# Tuning a nanobody against bacterial acylphosphatase

The starting nanobody lays its CDR2 loop along a strand of bacterial acylphosphatase, while CDR1 and CDR3 meet a neighbouring helix. All structures and binding effects here are computed, and none has been tested experimentally.

Target: MIKAMHFLITGLVQGVGFRYATREKAQQLGICGWVKNRADGRVELWAEGNAVALDQLTIWLQQGPPAARVDHVTIERADIKQYTEFQIKELT

Starting binder: QLQLVESGGGLVQAGGSMRLSCAASGTISSIWMGWHRQAPGKQRELVAKILNKATNYDDSVKGRFTISRDNTKNTVYLQMNSLKVEDTAVYYCAANLAFDLDQEYWGQGTQVTVSS

In silico complex, binder last:
């Protein structure tokens, strides 16, 4: 069953390759959605996949790429939007 | 096989604070741990979940409750601040393998009563 989760990643997470590493990991897990930088310095992510894939993504997001320092991951259940790929969105 | 034992409940005045503890009989570092509550006549509802640095809170407790854990003691905590009468419920510790899966393990519950 496909589920949707929304993530906010807090820490030193912008300018460290986070969005590109997240897309790569999401593609490996078969997860669709998007990732973007926020103006407040956090990384925001929407992920749709099965429960196992989403948990594996949640574990990975707590470390991120080598240059990142992840301090906290906020997770919310979300309503499915039926994304068909995983995109990097531009800063808004 | 995982056993969960809650403690720390009791009577508290509105505006007060209370910390709940949940001792687990085994390692919790790789599973979702959480707190649910059931008020009289209501359905059991999620309060908070934690997996390492990842947390989720129900909207009704955001900013007032904090979930935390100590993996070396296999213990999960719920710090409840700014308590309201509506927080009165039996609080249950729970565990599962994934964020959205049904809870696989439940504690017996601890009563929290908030008086005005």

Numbering is sequential along each chain. Binder K53 and T55 pair backbones with the target strand at V73 and I75, and binder W32 rests against target T58 and I75. Each step alters the baseline, the best design so far.

## Step 1

Q: Binder K53 hydrogen-bonds to target Q62, V70 and V73. What does K to D at position 53 do?

A: The predicted effect is strongly negative. No reliable pose emerges, possibly because aspartate cannot donate lysine's hydrogen bond and brings negative charge near target D71.

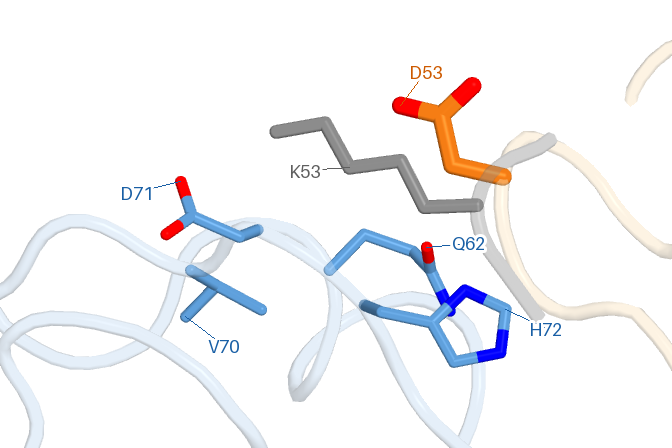
K to D at position 53, with the old side chain gray, the new one orange and target Q62, V70, D71 and H72 blue. The close-ups each come from a single predicted structure, whose polar contacts are dashed; the discussion ignores those that don't recur across predictions.

## Step 2

Q: Binder N56 hydrogen-bonds to the backbone of target I75. How does N to L at position 56 fare?

A: The modelled interaction gets much stronger, making this the baseline. Leucine nestles against I75, and that hydrophobic contact apparently outweighs the lost bond and some lost packing elsewhere.

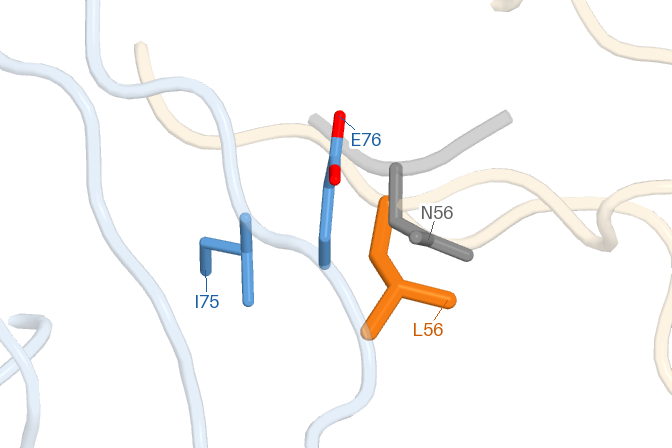
N to L at position 56, beside target I75 and E76.

## Step 3

Q: What about W to R at position 32, T to F at 55 and A to H at 98? W32 contacts target D55 and T58, T55 hydrogen-bonds to target H72, and A98 grazes D55.

A: The trio is inferior by the score. R32 forms a salt bridge with D55, F55 trades the H72 bond for packing, and H98 finds no steady partner. No single change can be blamed.

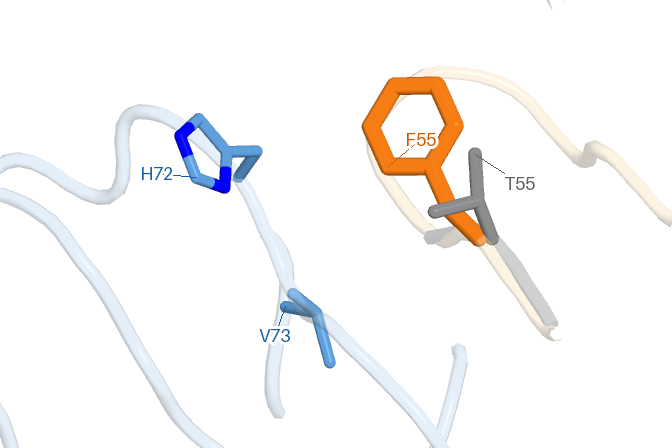
T to F at position 55, beside target H72 and V73.

## Step 4

Q: What follows from W to N at position 32, K to M at 53 and Y to V at 57? W32 meets the target helix, K53 bonds to target backbone, and Y57 brushes target I75.

A: Together they are expected to reduce affinity sharply. N32 hardly reaches target D55, M53 lies against target Q62, V70 and D71, and V57 stays peripheral. Lost side-chain hydrogen bonds at 32 and 53 may both matter.

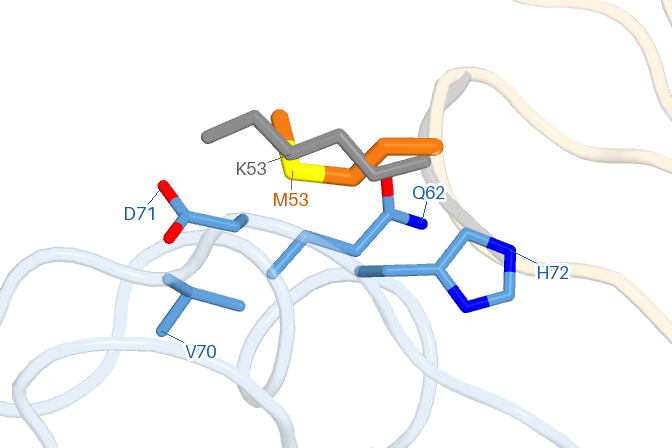
K to M at position 53, beside target Q62, V70, D71 and H72.

## Step 5

Q: Binder T55 bonds to target H72 through its hydroxyl. What does T to L at position 55 bring?

A: The modelled interaction gets weaker, despite added contacts elsewhere. Leucine preserves the backbone pairing, so the missing hydroxyl is the likely cost.

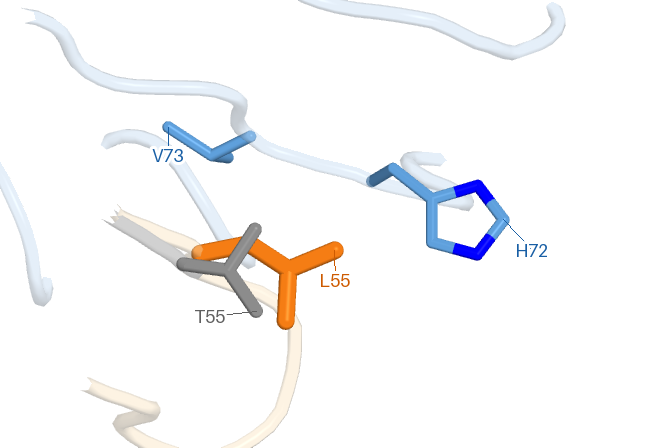
T to L at position 55, beside target H72 and V73.

## Step 6

Q: Binder N52 only skims target Q62. How does N to S at position 52 compare?

A: The predicted effect is negative. Serine also skims Q62, but binder L51 loses its bond to Q62 and its contact with target I59, suggesting a shift in the loop.

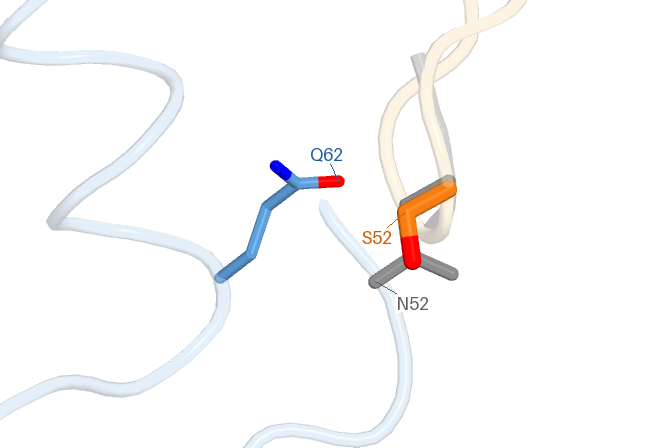
N to S at position 52, beside target Q62.

## Step 7

Q: Binder L56 leans on target I75. What happens with L to D at position 56?

A: This variant is far inferior by the score. Aspartate still touches I75 and adds a salt bridge to target R77, which probably cannot repay placing charge against a hydrophobic surface.

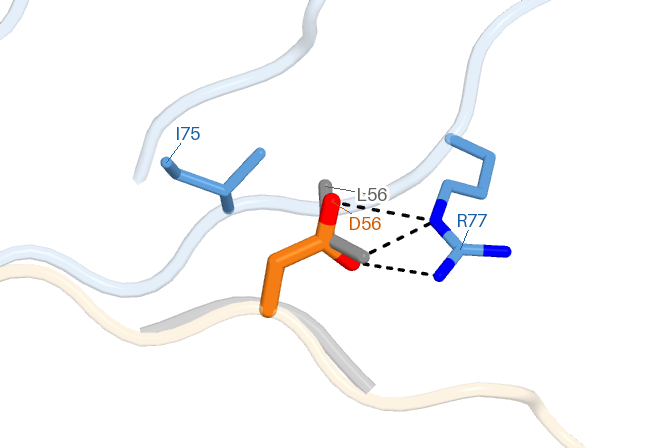
L to D at position 56, beside target I75 and R77.

## Step 8

Q: Binder K53 donates hydrogen bonds to the backbones of target Q62 and V70. What about K to E at position 53?

A: A large reduction in affinity is expected. As with aspartate, the binder's placement becomes uncertain, suggesting that this site rejects acids of either length.

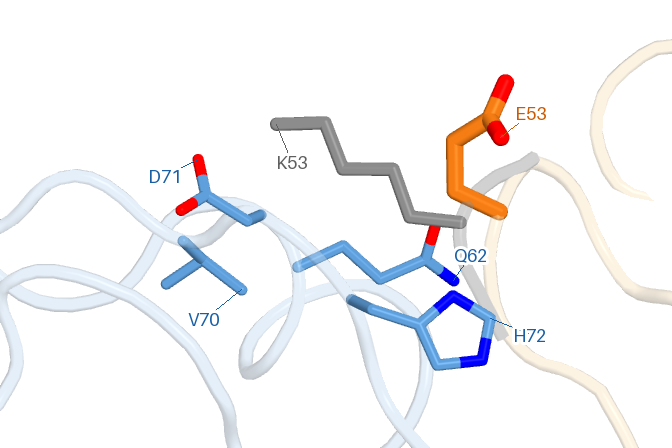
K to E at position 53, beside target Q62, V70, D71 and H72.

## Step 9

Q: With binder T55 bonded to target H72, how does the similarly branched T to I at position 55 do?

A: The modelled interaction weakens. Backbone pairing survives but the H72 bond goes, so threonine's shape alone seems insufficient.

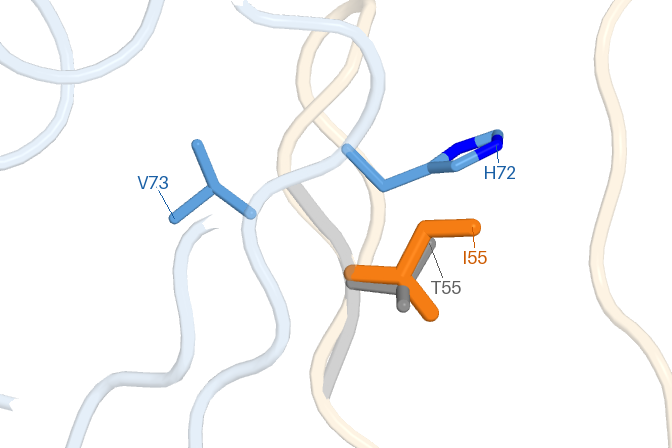
T to I at position 55, beside target H72 and V73.

## Step 10

Q: Binder L56 sits against target I75. What does L to V at position 56 do?

A: Its predicted effect is strongly negative. Valine still meets I75, so the contacts do not explain the drop, though its shorter reach may give a poorer fit.

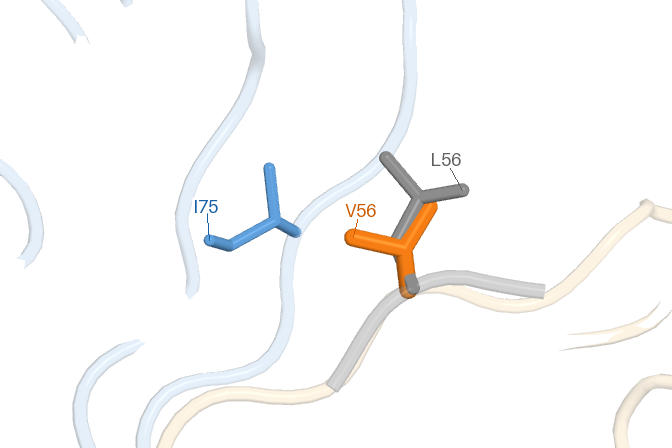
L to V at position 56, beside target I75.

## Step 11

Q: Binder A98 and F99 lightly touch target D55 and V52, respectively. What comes of A to P at position 98 with F to G at 99?

A: The pair is expected to enhance affinity and becomes the baseline. P98 presses against target D55 and I59, while the G99 backbone bonds to D55. Rigid proline beside flexible glycine may fit the loop to the helix.

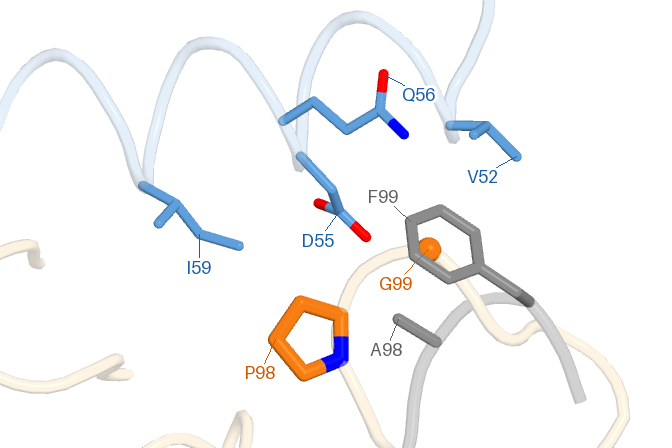
A to P at position 98 and F to G at 99, beside target V52, D55, Q56 and I59.

## Step 12

Q: Binder N52 grazes target Q62, and T55 bonds to target H72. How does N to L at position 52 fare with T to I at 55?

A: The modelled interaction gets much weaker, with no dependable pose. Isoleucine was unfavorable alone, and replacing N52 may further unsettle CDR2.

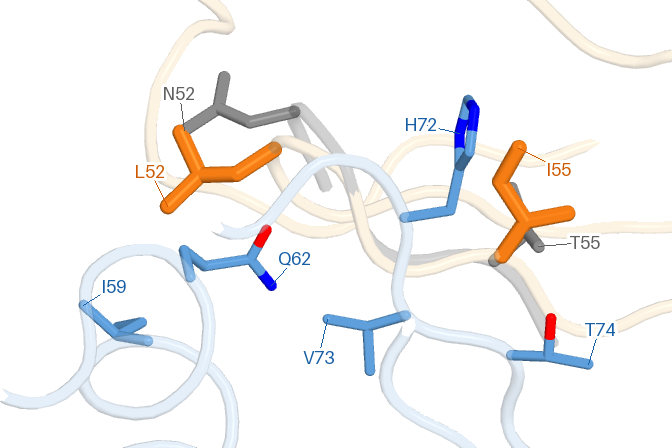
N to L at position 52 and T to I at 55, beside target I59, Q62, H72, V73 and T74.

## Step 13

Q: Binder D58 forms a salt bridge with target R77, and G99 bonds to target D55. What about D to N at position 58 with G to S at 99?

A: By the score, the result is far inferior. Neither new residue holds a steady contact. Lost charge, lost backbone freedom or both could be responsible.

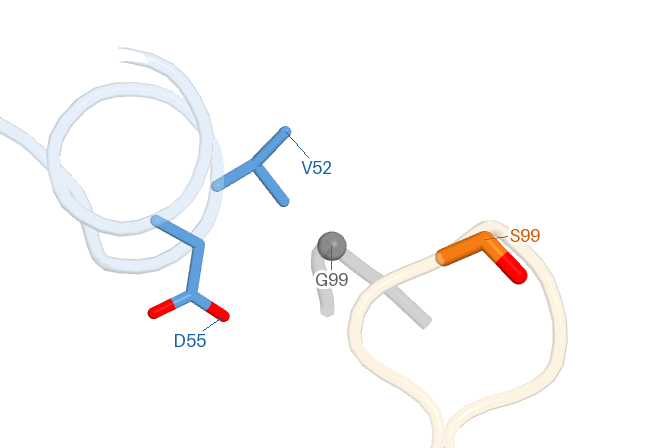
G to S at position 99, beside target V52 and D55.

## Step 14

Q: Binder K53 reaches the backbones of target Q62 and V70. What does T offer in K to T at position 53?

A: The predicted effect is negative. Threonine bonds to Q62 and keeps the strand pairing but loses V70, probably because it is too short.

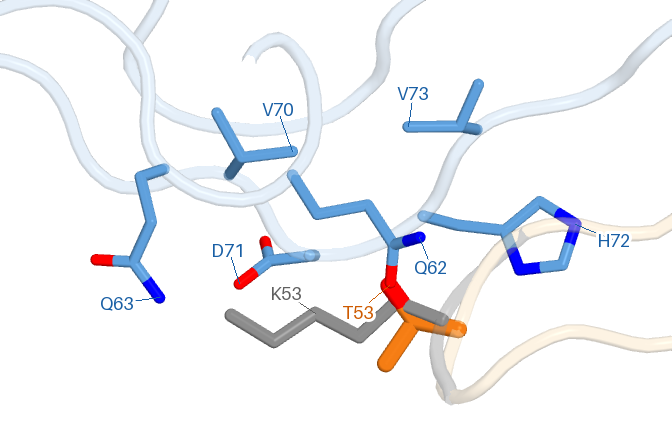
K to T at position 53, beside target Q62, Q63, V70, D71, H72 and V73.

## Step 15

Q: Binder N96 has no steady partner on the target. How does N to R at position 96 compare?

A: It is superior by the score and becomes the baseline. Arginine forms a salt bridge with target D55, likely thanks to its length and charge, and binder L101 now touches target A51.

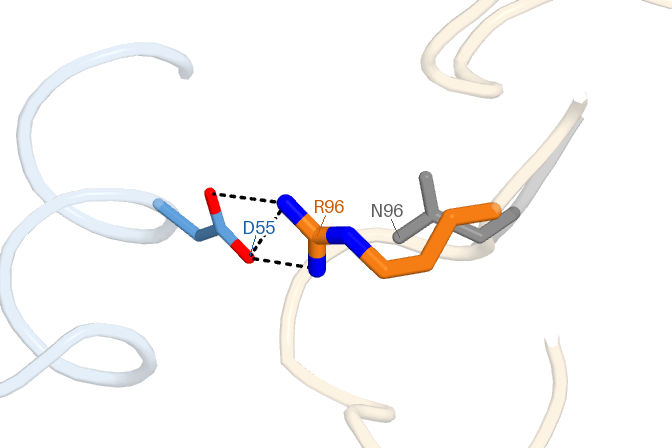
N to R at position 96, beside target D55.

## Step 16

Q: Binder L51 bonds through its backbone to target Q62, and L56 touches target I75. What follows from L to Y at position 51 with L to M at 56?

A: The pair is expected to reduce affinity. Y51 gains target I59 and M56 gains target R77, but binder D58 loses its salt bridge and P98 its contact with target D55. Those losses may outweigh the gains.

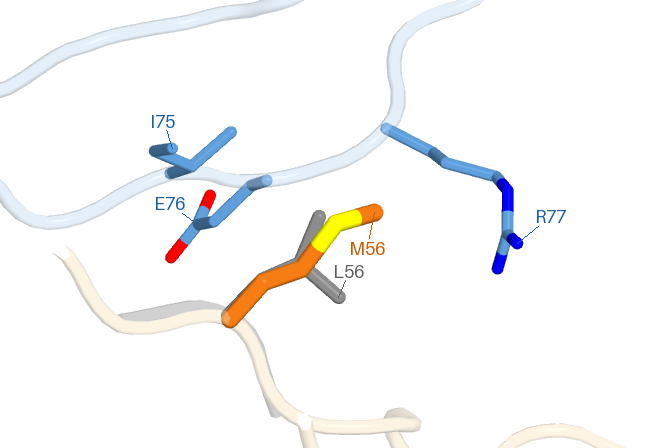
L to M at position 56, beside target I75, E76 and R77.

## Step 17

Q: What about I to Y at position 31, L to Y at 56 and D to S at 102? Of these, only L56 steadily touches the target, at I75.

A: The modelled interaction gets stronger, and all three changes are kept. Y56 spans target I75, E76 and R77, although binder D58 loses its salt bridge. Y31 and S102 make no lasting contact, while binder W32 gains target I75 and L101 gains target V52. The broad ring at 56 plausibly helps, but its share is not isolated.

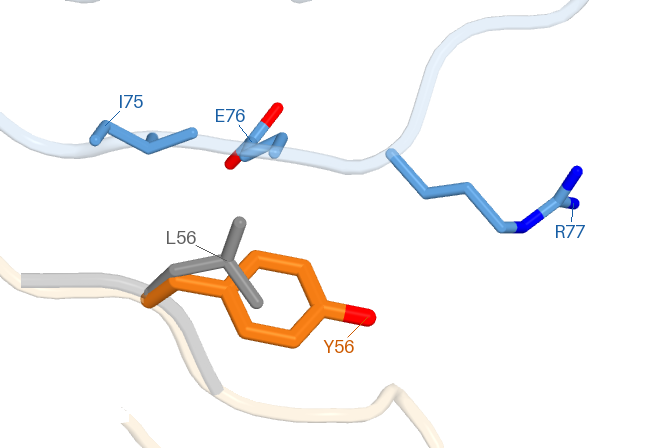
L to Y at position 56, beside target I75, E76 and R77.

## What this target wants

The best design, from step 17, is far superior to the start by the score and carries Y31, Y56, R96, P98, G99 and S102.

Final binder: QLQLVESGGGLVQAGGSMRLSCAASGTISSYWMGWHRQAPGKQRELVAKILNKATYYDDSVKGRFTISRDNTKNTVYLQMNSLKVEDTAVYYCAARLPGDLSQEYWGQGTQVTVSS

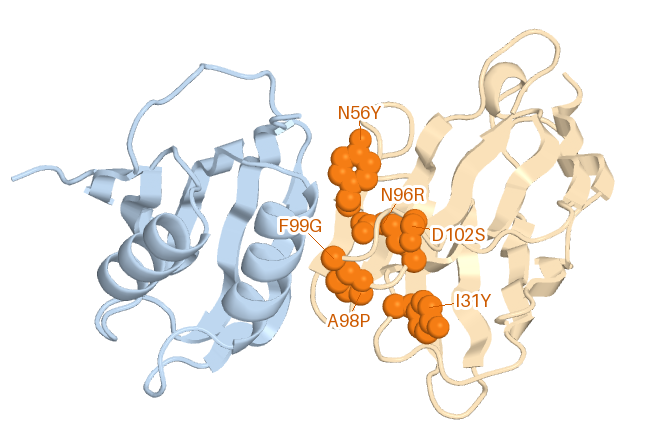
The final complex, with the target pale blue, the binder pale orange and side chains that differ from the start as orange spheres.

Along the target strand, the predictions favor backbone pairing supported by lysine at binder position 53 and threonine at 55, both making side-chain hydrogen bonds. At 56 they favor substantial packing against target I75, from leucine or, in the final combination, tyrosine.

At the helix, they favor surrounding target D55 with binder W32, a positive R96 and the P98 and G99 pair. They disfavor acids at binder positions 53 and 56, valine at 56, hydrophobic replacements at 55 and the substitutions tried at 52.